A tryptophan lies on one strand of a bacterial NUDIX hydrolase, among leucines, valines and a phenylalanine that make up a broad, largely nonpolar surface. That surface is our site, and the binder is a helical miniprotein of 67 residues.

The target's sequence is MAADHDPGALILAAGGIIEKASATGPLVALVFREGHNNQWSLPKGKQDPGETLLETACREVEEETGCRVRLTGFGGVTHYYHGRLPKVVLYWRMALVEDGNFTPSDEVQAVSWLPPAKAAARVAHEDERQLLCKIYKLKAQG

The starting binder's sequence is SKKKLKKLKKELRKLLEEAYKSGKSSADELAKIFAKYIRENPKEVFSDPEIASELAQHFAKVLKELQ

Predicted starting complex, target first:
């Protein structure tokens, strides 16, 4: 039986699609979350008090990847359930400014830079895959 | 601009209130409406990175008010 959904509660979060240039084209950052059933996902998190969601996106991306980034635009929105709660995540596009010193945390244990097609194939959530496919104009091969 | 954002906020509130009155009152149903609004208004929403942030905060406020 599927878990009961709480009709009045919502998780609202923000994250980023970080690009860096490489010899073979752009690479996108994904983070590995052992505590979420060993899943790869886009970096994202919940607001700290007093933040806008855009500020949250920048902070969470830098915290989770160790990188400094520059905002380049809005990327889009995902919507899916996380356990019993619906979750909406806004994603901004960002360019890598400085590759930093990644340190594993309780939330994120690894970072990987992948071509967009490989990143889209690796993310656990279908909405994140579809978002990456739309941004990078990837063909659905399935 | 602030006028564009006010228009978008009013449109979004109207959609959420109309859905609520029609029986689509769960957070999930209202979140689908919000996500659809963002996706269907790319010129306005993607024109300034602050707009999506402001609309999401507005959505959260309206959701809390309706509940």
């Amino acid at each position: 039986m599927a878990a009961d959904h709480d009709p009045g509660a919502l998780i609202l979060a923000a994250g980023g699609i970080i690009e860096k240039a490489s010899a073979t084209g752009p690479l996108v950052a994904l983070v590995f979350r052992e505590g979420h059933n060993n899943q790869w996902s886009l970096p994202k998190g919940k607001q700290d008090p007093g933040e806008t969601l855009l500020e949250t996106a920048c902070r969470e991306v830098e915290e989770e990847t160790g990188c400094r980034v520059r905002l380049t635009g809005f990327g889009g929105v995902t919507h899916y359930y996380h356990g019993r709660l619906p979750k909406v995540v806004l994603y901004w596009r960002m360019a890598l400014v400085e590759d930093g010193n990644f340190t594993p945390s309780d939330e994120v244990q690894a970072v990987s830079w992948l071509p967009p097609a490989k990143a889209a194939a690796r993310v656990a959530h279908e909405d994140e895959r579809q978002l990456l496919c739309k941004i990078y104009k990837l063909k659905a091969q399935g | 601009s602030k006028k564009k954002l006010k228009k978008l906020k009013k449109e979004l509130r109207k959609l959420l209130e109309e859905a609520y009155k029609s029986g689509k009152s769960s957070a999930d149903e209202l979140a689908k409406i919000f996500a659809k609004y963002i996706r269907e208004n790319p010129k306005e929403v993607f024109s300034d990175p602050e707009i999506a942030s402001e609309l999401a905060q507005h959505f959260a406020k309206v959701l809390k008010e309706l509940q």

Every structure and effect here comes from computational prediction, not from measurement. At the outset, the binder's second helix lies along the target's V77, H79 and Y81, its short third helix meets F74, and its fourth runs from W92 toward L10. Each variant is built on, and compared with, the working design, meaning the best one so far. Substitutions are always in the binder.

Would you keep the variant with K32Q and A35F, or drop it? Drop it; predicted binding suffers badly. The binder's Q32 rests on the target's H79 as the lysine did, and F35 reaches beyond V77 to T78 and H79. But the binder's R39 loses both its hold on V77 and its salt bridge to the target's D127. The bulky ring may displace that arginine, although the glutamine could share the blame.

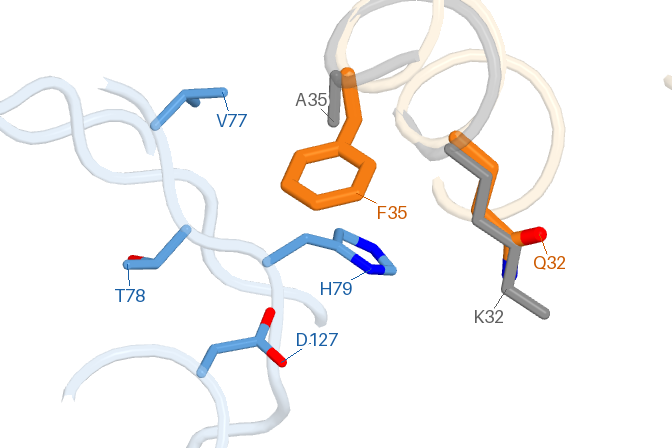
A35F and K32Q beside the target's V77, T78, H79 and D127, with old side chains in gray, new ones in orange and target residues in blue. In every panel, a dashed line is a polar contact in that particular model; the discussion ignores those that don't recur across predictions.

What happens to binding with F34L and A56V? It is predicted to go down. The binder's F34 covers the target's V88 and L90, whereas leucine only grazes V88. Valine at 56 adds the target's L12 and L53 to alanine's contact with L90. Perhaps those additions cannot replace a broad aromatic ring, or perhaps the branched valine sits poorly in its helix.

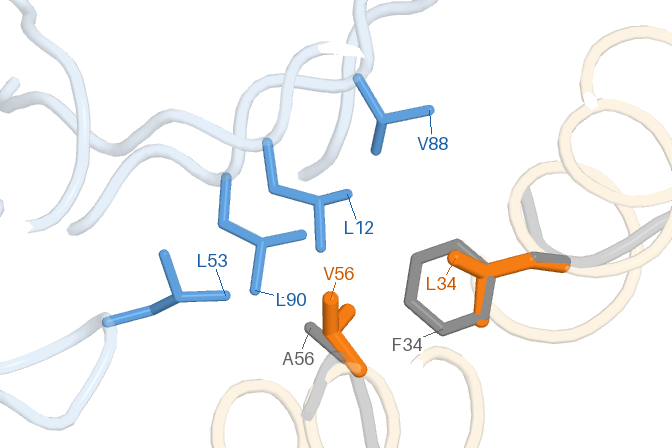
A56V and F34L with the target's L12, L53, V88 and L90.

Would the binder bind better or worse after P49S and Q57E? Much worse, according to the prediction. Serine keeps the proline's contact with the target's L71 and its backbone hydrogen bond to W92, and binder position 57 only brushes the target in either form. The contacts therefore don't explain the loss. Proline may stiffen the loop leading into the fourth helix, or the new negative charge may be unwelcome.

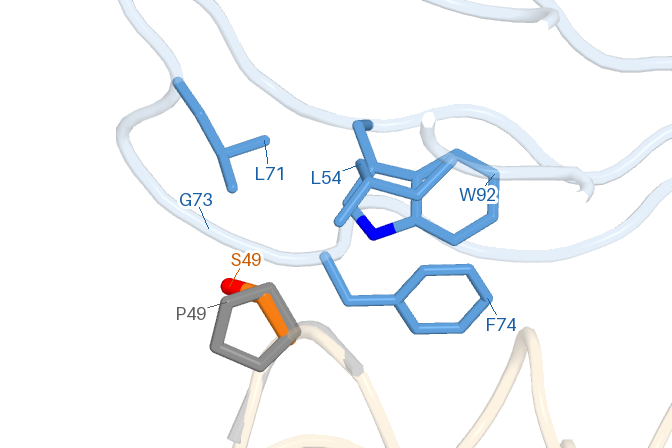
P49S among the target's L54, L71, G73, F74 and W92.

Is complex formation favoured or disfavoured by D28V and A52M? Strongly disfavoured, in the model. In the working design, D28 hydrogen-bonds to the target's H79 and Y81, and A52 lies against the target's F74. The variant has no reliable bound arrangement, so we cannot read its contacts. Valine cannot make those hydrogen bonds and methionine needs far more room than alanine, but either explanation is conjecture.

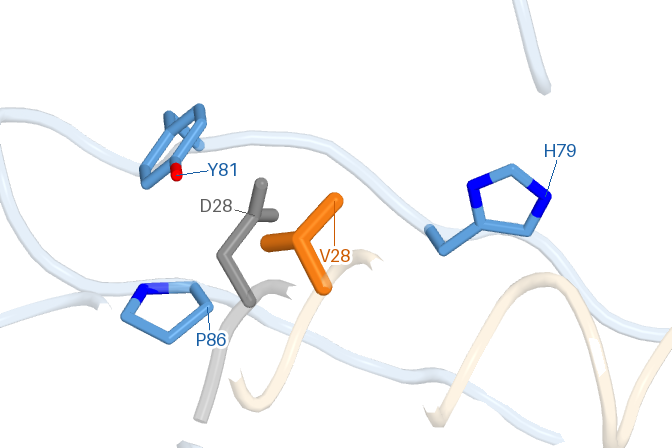
D28V with the target's H79, Y81 and P86.

How would you rate K32A with A60S? Very harmful to predicted binding. Again the binder cannot be placed with any certainty. Alanine removes the long side chain that lay against the target's H79, and serine puts a hydroxyl where alanine skimmed the target's nonpolar L12. Both variants that replace K32 have fared badly, which suggests the lysine matters, though neither changes it alone.

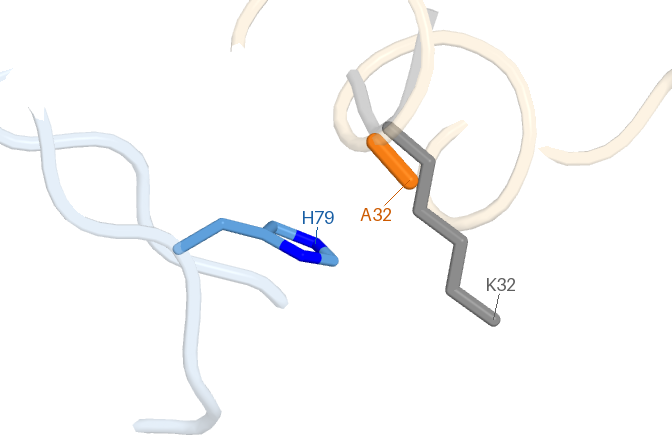
K32A beside the target's H79.

Do D28Y, A35Q and S53V improve binding? No, they are predicted to make it worse. Tyrosine at 28 trades hydrogen bonds to the target's H79 and Y81 for packing. Valine at 53 still touches the target's L54 and W92, but has no hydroxyl to bond with the backbone of L53 and L54. Glutamine at 35 gains hydrogen bonds to the target's D127 and V77 backbone, while the binder's R39 leaves V77 and its I38 leaves F74. The cost cannot be assigned to any one substitution.

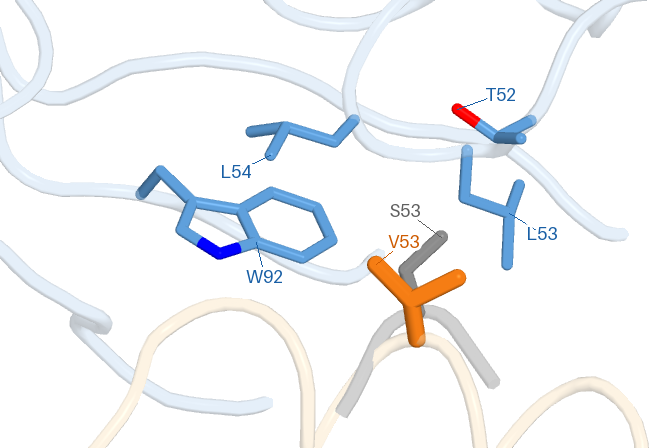
S53V with the target's T52, L53, L54 and W92.

Would you keep or drop K6E with L63S? Keep it; predicted binding improves, and this becomes the working design. Binder position 6, in the first helix, makes no lasting contact with the target as either lysine or glutamate, and serine at 63 gives up the leucine's contact with the target's L10. Nothing at the interface accounts for the gain. Glutamate might ease repulsion within a lysine-rich helix, but that is only a guess.

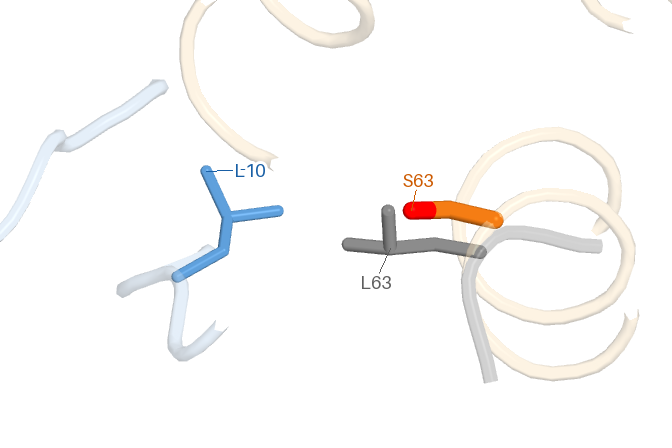
L63S near the target's L10.

What happens to binding with A27K, D28K and F46E? It likely stays put. K27 extends from the target's G8 to A9 and L10, while K28 keeps contact with Y81 but loses the aspartate's hydrogen bonds. E46 abandons the phenylalanine's packing on the target's F74 and G75. Either gains offset losses, or those lost contacts are worth less than they look. The working design is unchanged.

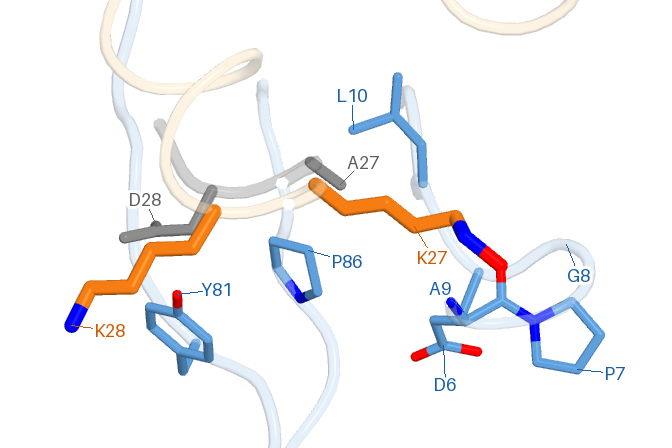
A27K and D28K with the target's D6 to L10, Y81 and P86.

Would the binder bind better or worse after D28F and E50D? Neither; the prediction is similar, so we leave both behind. The ring at 28 spreads over the target's H79, Y80, Y81 and P86, which may make up for the missing hydrogen bonds. The shorter aspartate at 50 largely withdraws from the target's L54, at no evident cost to the variant.

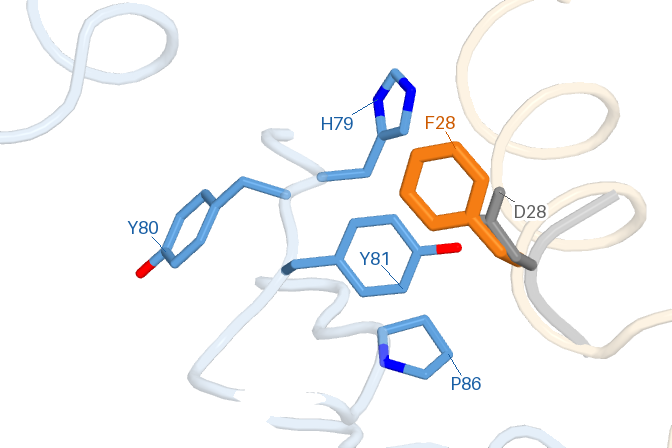
D28F against the target's H79, Y80, Y81 and P86.

Is complex formation favoured or disfavoured by P49L and A52V? Heavily disfavoured, as computed. Leucine keeps the proline's contacts and adds packing on the target's G73 and W92, while valine reaches past F74 to L90 and W92. More contact need not mean a better fit. Two enlarged side chains may crowd the tryptophan, and the loop again loses proline's rigidity.

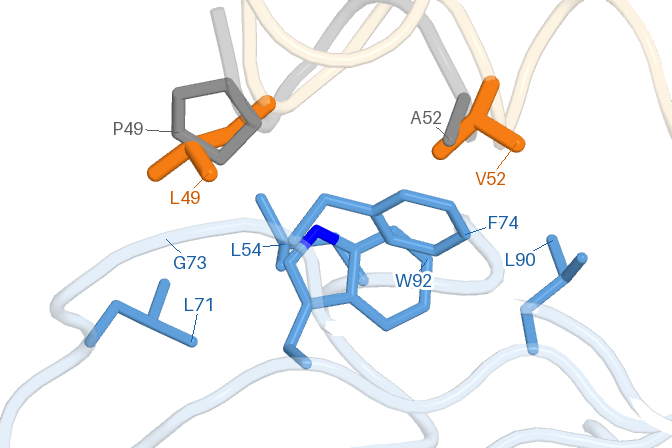
P49L and A52V among the target's L54, L71, G73, F74, L90 and W92.

How would you rate A35G with P49K? Very harmful, the model suggests. Lysine at 49 adds a hydrogen bond to the backbone of the target's L71 and a contact with T72. Glycine, however, scarcely reaches the target's V77 and may loosen the second helix: the binder's F34 slips off L90, and its R39 loses the salt bridge to D127. Three different replacements for P49 have now accompanied large losses, which points toward the proline without isolating it.

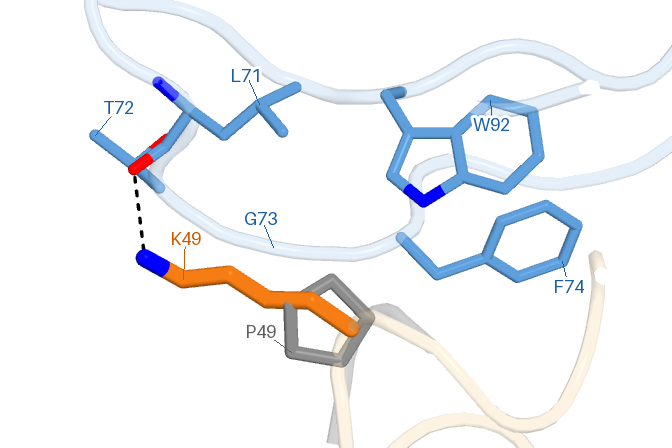
P49K with the target's L71, T72, G73, F74 and W92.

Do A27N and V45I improve binding? No, they are predicted to be roughly neutral, and neither is carried forward. Asparagine at 27 touches the target's L10 where alanine touched G8, and isoleucine at 45 meets the target's F74 just as valine did. One peripheral contact is exchanged for another, and the extra carbon finds no new partner.

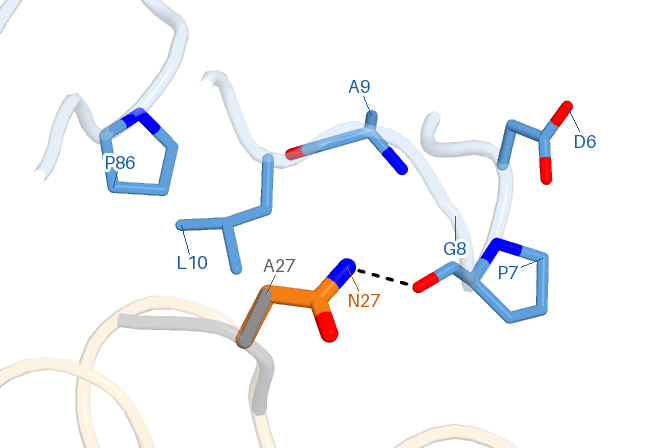
A27N near the target's D6 to L10 and P86.

Would you keep or drop F46D with A60Y? Keep it; modelled binding improves, and both join the working design. Alanine at 60 hardly reached the target's L12, but tyrosine lies against P7, L10 and L12, plausibly covering an open nonpolar patch. Aspartate at 46 gives up most of the contact with the target's F74 and G75, and the binder's A27 leaves G8. As with F46E, losing that phenylalanine seems affordable.

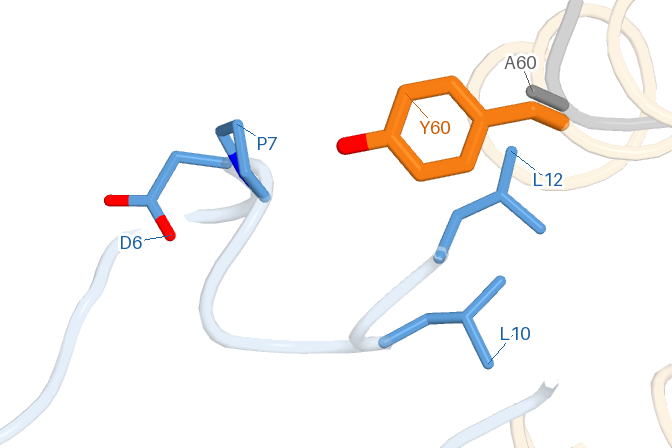
A60Y with the target's D6, P7, L10 and L12.

What happens to binding with A35Q and E50L? It is expected to stay about level, so the working design stands. Q35 again hydrogen-bonds to the target's D127 and V77 backbone as the binder's R39 leaves V77, so one side chain seems to take over another's job. Leucine at 50 touches the target's L54, as glutamate did. This result hints that A35Q was not the main problem in its earlier variant.

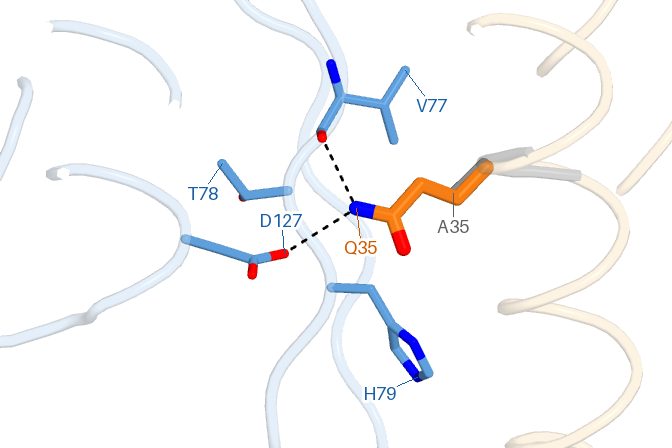
A35Q beside the target's V77, T78, H79 and D127.

Would the binder bind better or worse after D28I and F34I? Worse, going by the prediction. I28 rests on the target's Y81 and P86 much as the aspartate does in the working design, but I34 holds only V88 and lets go of L90. The binder's K32 also leaves H79, and its Y60 leaves L10, despite new contacts near the target's N-terminus. Both smaller replacements for F34 lose L90, which suggests that the ring's reach is useful.

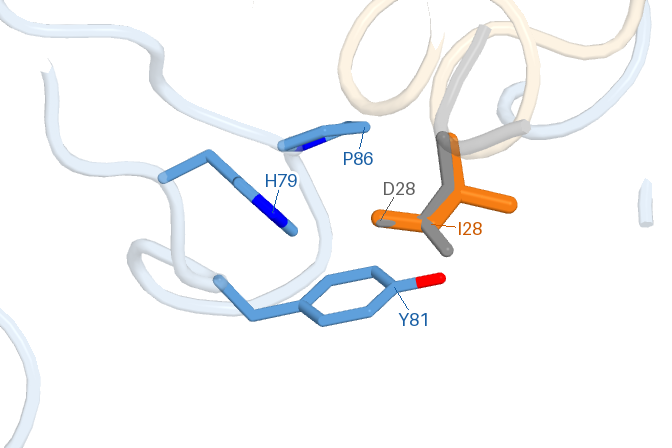
D28I with the target's H79, Y81 and P86.

Is complex formation favoured or disfavoured by S53G and Y60K? Neither; the computed outcome is about the same, and we adopt neither. Glycine loses the serine's hydrogen bonds to the backbone of the target's L53 and L54. Lysine keeps L12 but gives up P7 and L10, and the binder's Q57 loses a hydrogen bond to the target's Q47. The binder's A56 gains L12, but the contacts hardly explain such tolerance. Apparently neither the hydroxyl nor the tyrosine ring is indispensable.

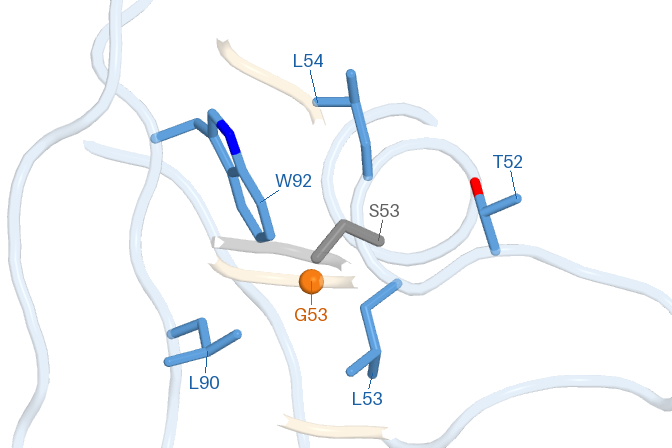
S53G among the target's T52, L53, L54, L90 and W92.

How would you rate A27L, A35K and E50A together? Beneficial to predicted binding, and all three are kept. Leucine at 27 settles on the target's A9 and L10, which alanine only skimmed. Lysine at 35 lays its carbon chain on the target's V77 and forms a salt bridge with D127, while the binder's R39 leaves V77 and its F34 gains it. Alanine at 50 all but leaves the target's L54. The leucine and lysine suit their surroundings, though their separate contributions are unknown.

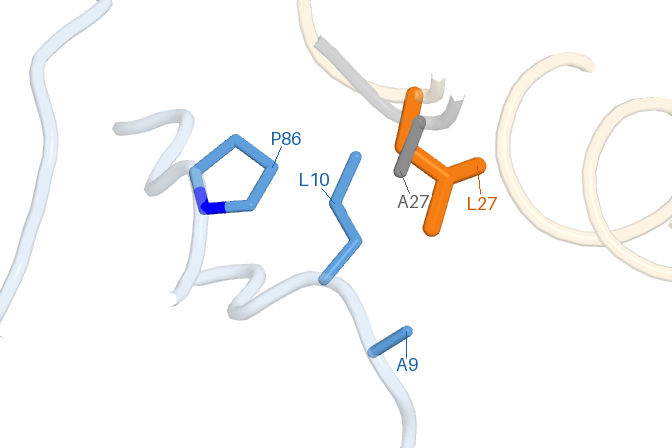
A27L with the target's A9, L10 and P86.

That variant is the best overall. It carries K6E, A27L, A35K, F46D, E50A, A60Y and L63S, and is predicted to bind far better than the starting design, with a confidently modelled interface.

Its sequence is SKKKLEKLKKELRKLLEEAYKSGKSSLDELAKIFKKYIRENPKEVDSDPAIASELAQHFYKVSKELQ

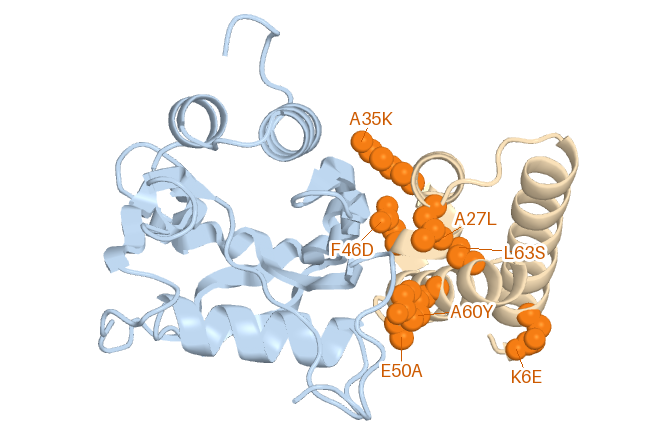
The final complex, with the target in pale blue, the binder in pale orange and side chains that differ from the start as orange spheres.

So what does this target want? Since substitutions always came in groups, the advice for each position is an inference. The predictions favour a nonpolar core, with the binder's F34 spanning the target's V77, V88 and L90, I38 and V45 against F74, and small alanines at 52 and 56. They favour proline at binder position 49, beside the target's L71 and W92, and a small residue at 53, where serine can bond to the target's backbone.

Around that core, they favour the binder's K32 against the target's H79, and a positive side chain within reach of D127, finally supplied by K35. The target's A9, L10 and L12 suit side chains long enough to cover them, such as the binder's L27, F59 and Y60. Aspartate at binder position 28 can hydrogen-bond to H79 and Y81, though lysine and phenylalanine appear tolerated, and positions 46, 50 and 63 need not be large or hydrophobic.

The predictions argue against replacing the binder's P49 or K32, shrinking F34, enlarging A52, putting phenylalanine or glycine at 35, and using β-branched residues at 28 or 53. They also warn against judging by contact alone, since several variants touch more of the target and are still predicted to bind worse.